The target is a DUF551 domain-containing protein from the Patescibacteria group.

Target sequence: MIVPKINDWVAYRDRSDGPGKVVAVDKKKEMFTADFLTEPDYENPSVGSPERSGWLSFSEIEYIISEPKKIAELEKEYSNST

Starting nanobody, numbered sequentially along the chain: EVQLVESGGGLVQAGGSLRLSCAASGFTSSSSKMTWYRQAPGKEREWVAAIIAGVFENYADSVKGRFTISRDNSKNTVYLQMNSLKPEDTAVYYCNVGIRVEKGVFEHYWGQGTQVTVSS

Backbone model:
Amino acid sequence: MIVPKINDWVAYRDRSDGPGKVVAVDKKKEMFTADFLTEPDYENPSVGSPERSGWLSFSEIEYIISEPKKIAELEKEYSNST
Amino acid sequence: EVQLVESGGGLVQAGGSLRLSCAASGFTSSSSKMTWYRQAPGKEREWVAAIIAGVFENYADSVKGRFTISRDNSKNTVYLQMNSLKPEDTAVYYCNVGIRVEKGVFEHYWGQGTQVTVSS
Repeated sequence: MIVPKINDWVAYRDRSDGPGKVVAVDKKKEMFTADFLTEPDYENPSVGSPERSGWLSFSEIEYIISEPKKIAELEKEYSNST
Repeated sequence: EVQLVESGGGLVQAGGSLRLSCAASGFTSSSSKMTWYRQAPGKEREWVAAIIAGVFENYADSVKGRFTISRDNSKNTVYLQMNSLKPEDTAVYYCNVGIRVEKGVFEHYWGQGTQVTVSS
């Protein structure tokens, strides 16, 4: 089971938006919240301001993004959106 | 003027491969999201794969492990490598790009589509 940390970038199952930057973690309930770069829009997808999720289960995390170059690009996009 | 041109579609046997291209022109800023969609006859358009912030790739469950999205920034082109094709993948494939026109404001553009037909 993947346990995220605050400020991790997570790939989350079944989201066409994202990845999500972790904002809060509840290890006891095995849940977290994150800011996702965009929400899905089937006809007119957009990338805009990050959107804070509700509480999400650890069990649906696919992986944590660890490559420094990818993290740098995600942080740049996050900063441009806030 | 923004233009998107899809290419690489065609007729292929089940189990085969195709590589679709989406060539973009008419803008000078990088987009944050480029997406492939598909629409089969009598069905609603569905998303297939997206590349977000140029570095994060995401896929619909129906194509995970078989399709790969990638981007060549030097050519302003996005690719969809489609392997292990099934008759169910038969559709018109469209690319979409979201272009930042102001902070927090994006416009979306669509190509005209390219036909993919997978025969058994």

All structures and binding effects described here are computed, not measured.

## Mutant 1

What happens when the binder's CDR2 changes alanine 53 and valine 55 to leucine?

Ala53 touches the target's Glu77, and Val55 its Lys70, Glu73 and Leu74. Predicted affinity increases, making this the working design. Leu53 keeps Glu77 and Leu55 only Glu73, while neighboring Phe56 shifts onto Lys70 and Leu74. Larger hydrophobic side chains may cover this helix better.

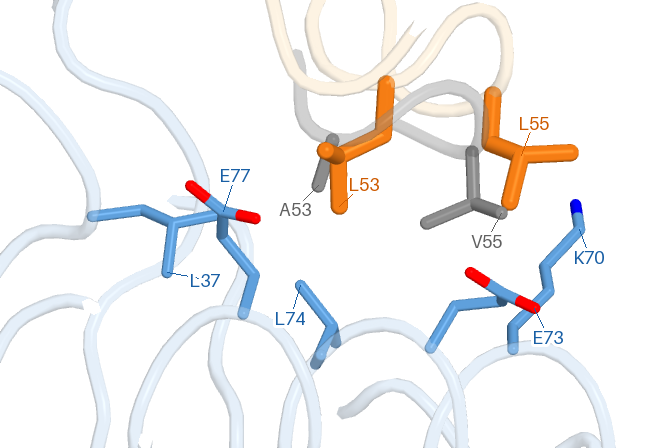
Both leucine mutations near target Glu73 and Glu77, with old side chains gray, new ones orange and target residues blue. In every panel, a dashed line is a polar contact in that particular model; a bond that most other predictions lack is treated as absent in the text.

## Mutant 2

What about leucine 55 to isoleucine, with glycine 104 to tyrosine in CDR3?

Leu55 contacts target Glu73; Gly104 hydrogen-bonds to target Ser49, backbone to backbone. Predicted binding is weaker. Ile55 retains its contact, but Tyr104 trades the bond for packing against target Pro50 and Glu51, perhaps a poor exchange.

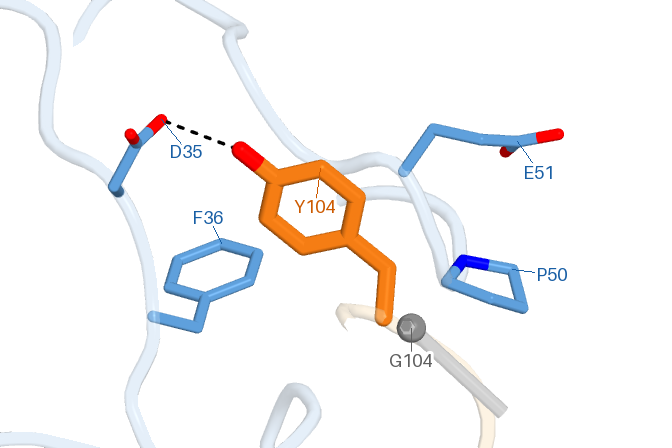
Glycine 104 to tyrosine near target Pro50 and Glu51, with the old binder overlaid on the new pose.

## Mutant 3

How do leucine 53 to isoleucine and valine 105 to threonine fare?

Leu53 rests on target Glu77, and CDR3's Val105 grazes target Gly48. The result is a predicted loss. Ile53 adds target Glu73, while Thr105 finds no steady partner. These contacts do not clearly explain it.

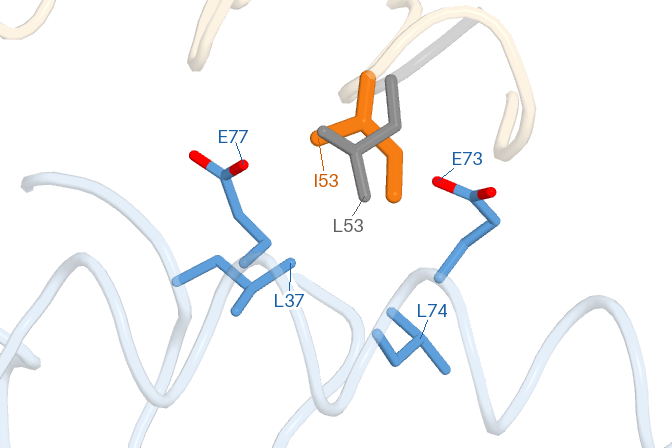
Leucine 53 to isoleucine beside target Glu73 and Glu77.

## Mutant 4

What follows from alanine 50 to proline and phenylalanine 56 to leucine, both in CDR2?

Ala50 touches target Ser16; Phe56 lies against target Pro19, Ile65, Lys70 and Leu74. Predicted affinity decreases sharply, and no reliable complex emerges. Proline may distort the binder's strand, or leucine may underfill the ring's site.

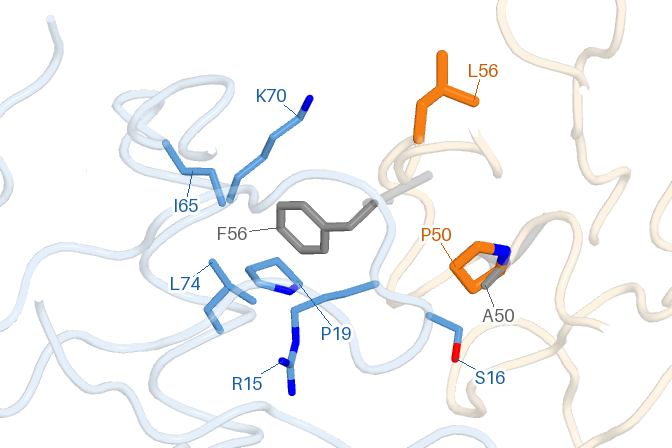
Both mutations, overlaid on the earlier design's pose, near target Ser16, Pro19 and Ile65.

## Mutant 5

What do leucine 55 to tryptophan and asparagine 58 to arginine do in CDR2?

Leu55 contacts target Glu73, and Asn58 hydrogen-bonds to the backbone of target Arg15. Predicted binding is much stronger, and this becomes the working design.

Trp55 covers target Ile65, Lys70 and Leu74 and hydrogen-bonds to Glu73, while the binder's Phe56 returns to target Ala11 and Gly18. Arg58 bonds to the target backbone at Tyr12 and Arg15, touches Ser16 and forms a salt bridge with Glu62. Tryptophan's broad ring and NH probably suit a greasy patch with an acidic edge, though either mutation could contribute.

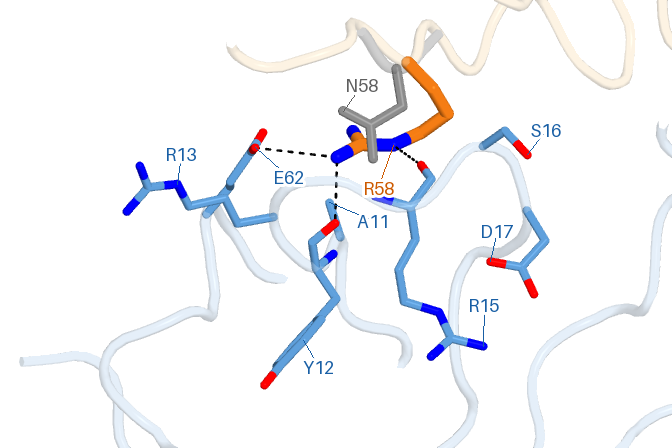
Asparagine 58 to arginine near target Tyr12, Arg15 and Glu62.

## Mutant 6

And alanine 50 to tyrosine, with phenylalanine 56 to serine?

Ala50 brushes target Ser16, while Phe56 sits on target Ala11, Gly18, Pro19 and Ile65. A large predicted loss follows, leaving the binder's placement uncertain. Small, polar serine probably cannot cover this nonpolar patch, and tyrosine may crowd the interface.

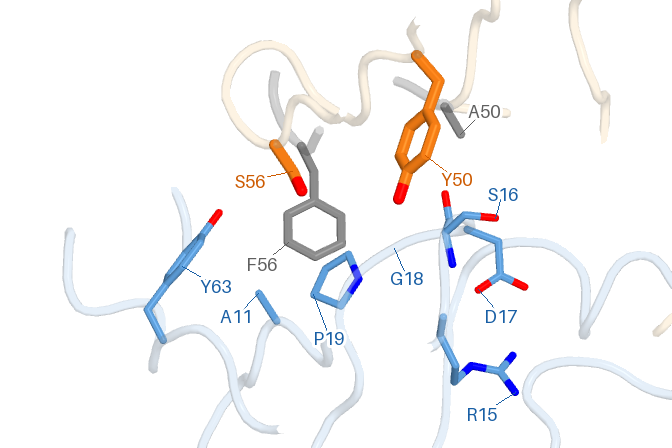
Both mutations near target Ser16, Gly18 and Pro19.

## Mutant 7

What comes of phenylalanine 56 to valine and phenylalanine 106 to isoleucine?

Phe56 covers its nonpolar patch; CDR3's Phe106 only skims target Glu39 and Gly48. Predicted binding is far weaker. Val56 reaches just target Pro19, and Ile106 still skims Glu39. Lost packing at 56 is the likelier cause.

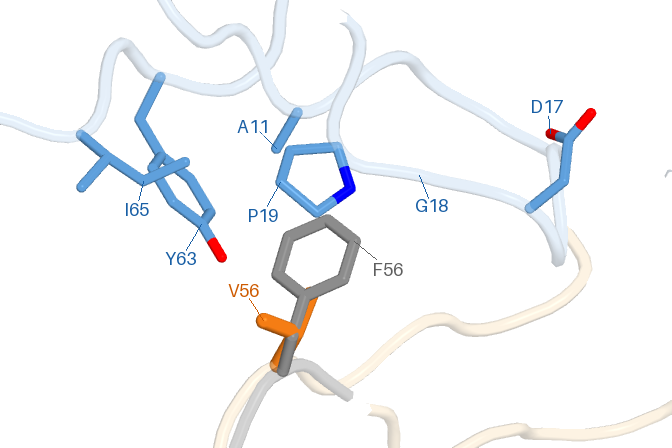
Phenylalanine 56 to valine near target Ala11, Pro19 and Ile65.

## Mutant 8

What if leucine 53 goes to alanine and glycine 104 to arginine?

Leu53 now leans on target Glu73 and Glu77, and Gly104 shares a backbone hydrogen bond with target Gly48. Predicted affinity decreases. Ala53 scarcely reaches Glu73, while Arg104 bonds to target Ser49 and Pro50 instead. The new bonds may not repay the lost helix contact.

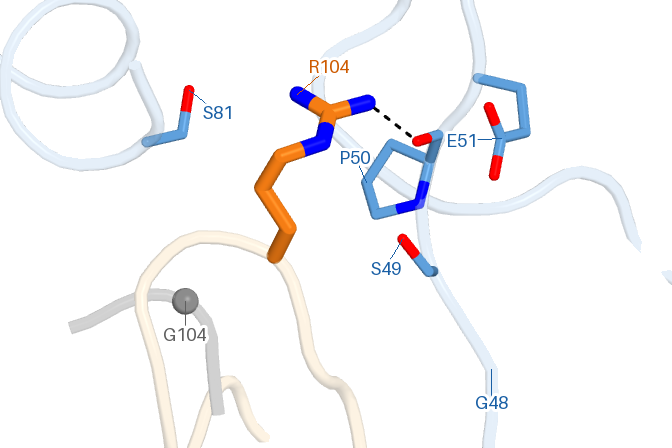
Glycine 104 to arginine beside target Ser49 and Pro50.

## Mutant 9

How does the binder respond to arginine 58 to tyrosine and glycine 104 to tyrosine?

Arg58 engages target Tyr12, Arg15, Ser16 and Glu62; Gly104 bonds to target Gly48. The predicted loss is large. Tyr58 bonds to Ser16's backbone instead, and Tyr104 rests on target Val47 and Ser49. Both give up their earlier hydrogen bonds, which may be costly.

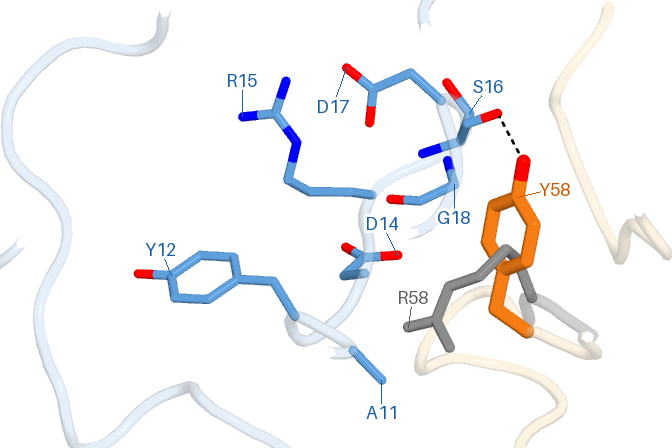
Arginine 58 to tyrosine near target Ser16 and Gly18.

## Mutant 10

Where do leucine 53 to isoleucine and arginine 58 to serine lead?

Leu53 touches target Glu73 and Glu77; Arg58 binds the target's backbone and Glu62. Predicted affinity is essentially unchanged, and the working design stays. Ile53 contacts target Leu74 and Glu77, while Ser58 keeps the bond to Arg15's backbone. This suggests that the salt bridge is dispensable and that Trp55 supplied much of mutant 5's predicted gain.

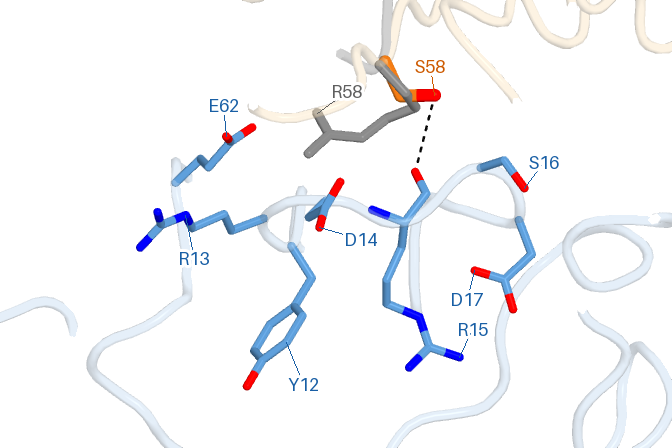
Arginine 58 to serine near target Arg15 and Glu62.

## Mutant 11

What about tryptophan 55 to phenylalanine, with histidine 108 to tryptophan?

Trp55 contacts target Ile65, Lys70, Glu73 and Leu74; CDR3's His108 has no stable partner. Predicted affinity decreases steeply. Trp108 reaches target Pro40 and Asp41, but Phe55 loses Ile65 and the Glu73 hydrogen bond. Its smaller ring, lacking an NH, is a plausible cause.

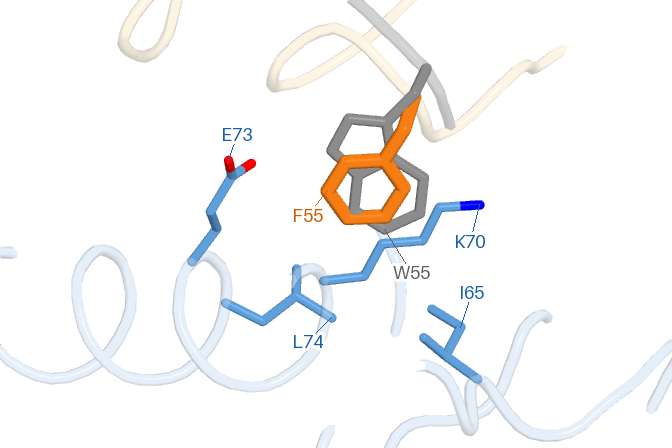
Tryptophan 55 to phenylalanine near target Ile65, Lys70, Glu73 and Leu74.

## Mutant 12

What is the effect of lysine 33 to histidine in CDR1 and arginine 58 to isoleucine?

Lys33 bonds to the target backbone at Ser16, and Arg58 at Tyr12 and Arg15. Predicted binding is weaker. The binder shifts, placing His33 at target Val47 and Ile58 against target Arg15, Ser16 and Glu39. Isoleucine's side chain cannot hydrogen-bond, and losing both anchors may permit the movement.

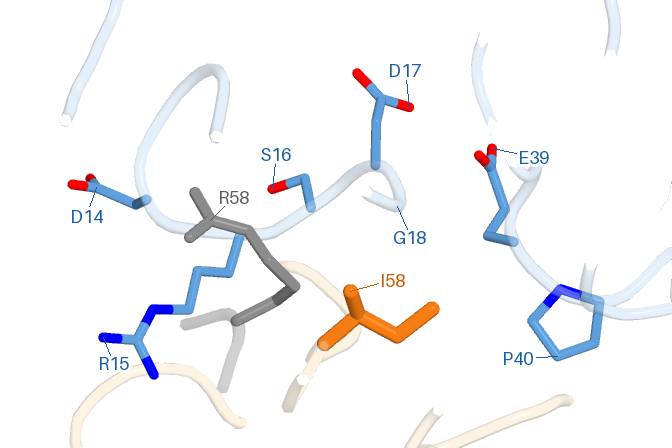
Arginine 58 to isoleucine near target Arg15, Ser16 and Glu39.

## Mutant 13

How do leucine 53 to valine and phenylalanine 56 to isoleucine work out?

Leu53 meets the target's helix, and Phe56 the patch around target Pro19. Predicted binding is much weaker, with no dependable docking. Both replacements remain hydrophobic but are smaller, so size and shape probably matter.

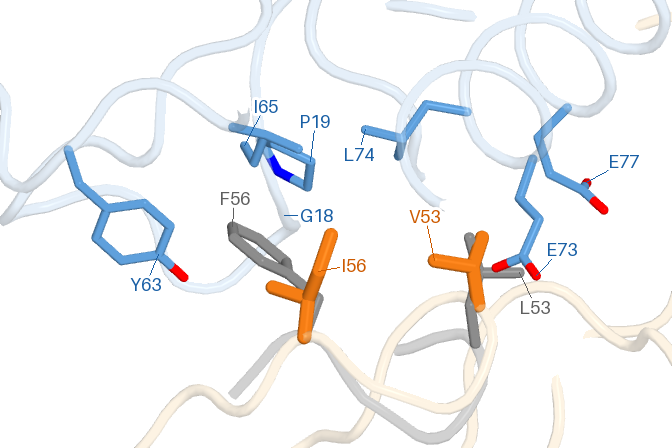
Both mutations near target Pro19, Ile65 and Glu77.

## Mutant 14

What happens with phenylalanine 56 to asparagine and arginine 58 to glutamine?

Phe56 spans target Ala11, Gly18, Pro19 and Ile65; Arg58 holds the target's backbone and Glu62. There is a heavy predicted loss. Asn56 touches only Pro19, and Gln58 only Gly18. Lost packing and lost hydrogen bonds may both count.

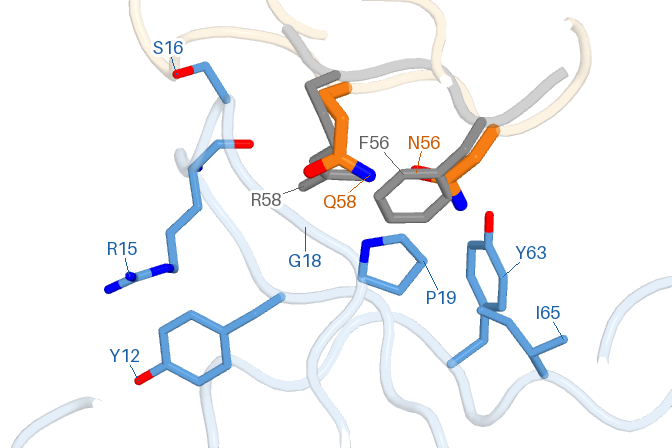
Both mutations near target Gly18 and Pro19.

## Mutant 15

And arginine 58 to tyrosine, with glutamate 102 to serine?

Arg58 bonds to target Tyr12, Arg15 and Glu62, whereas CDR3's Glu102 makes no lasting contact. Predicted affinity decreases greatly. Ser102 is equally unengaged, and Tyr58 merely rests against target Arg15 and Ser16. As in mutant 9, the ring seems unable to replace arginine's bonds.

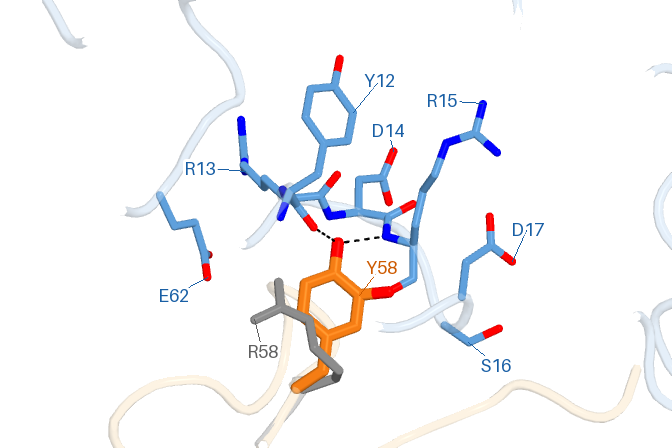
Arginine 58 to tyrosine beside target Arg15 and Ser16.

## Mutant 16

What results from isoleucine 52 to leucine and tryptophan 55 to serine?

CDR2's Ile52 touches target Asp17, and Trp55 lies along the target's helix. Predicted binding is far weaker, and no trustworthy pose is found. Removing the large ring probably matters more than the conservative swap at 52.

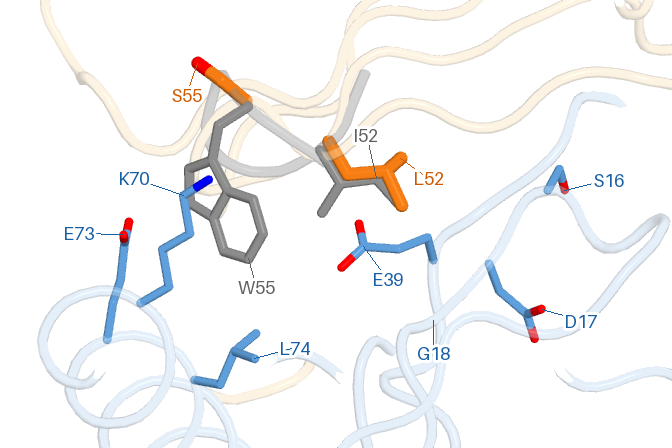
Both mutations, overlaid on the earlier design's pose, near target Asp17, Lys70 and Leu74.

## The resulting design

Mutant 5 is the best overall, carrying Leu53, Trp55 and Arg58 for a large predicted gain over the start.

Final sequence: EVQLVESGGGLVQAGGSLRLSCAASGFTSSSSKMTWYRQAPGKEREWVAAIILGWFERYADSVKGRFTISRDNSKNTVYLQMNSLKPEDTAVYYCNVGIRVEKGVFEHYWGQGTQVTVSS

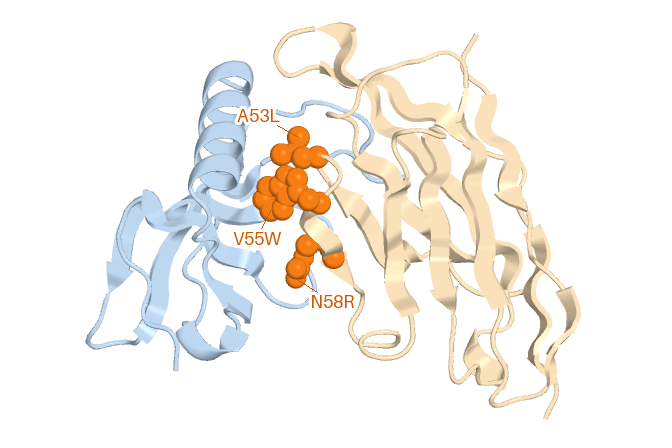
The final complex, target pale blue and binder pale orange, with changed side chains as orange spheres.

## What the target wants

The predictions favor two aromatic anchors in CDR2: Trp55 against target Ile65, Lys70, Glu73 and Leu74, and Phe56 over target Ala11, Gly18, Pro19 and Ile65. Every replacement of either comes with a large predicted loss, though always alongside a second mutation.

Binder position 53 appears to suit a medium hydrophobic side chain against target Glu77. Position 58 favors one that hydrogen-bonds to target Arg15's backbone, as arginine and serine do. Around these, the final model has salt bridges from binder Asp61, Lys64 and Arg100 to target Arg13, Glu62 and Glu77, respectively.

The predictions argue against shrinking either anchor, placing tyrosine, isoleucine or glutamine at 58 and, more tentatively, replacing Gly104 with a bulky residue.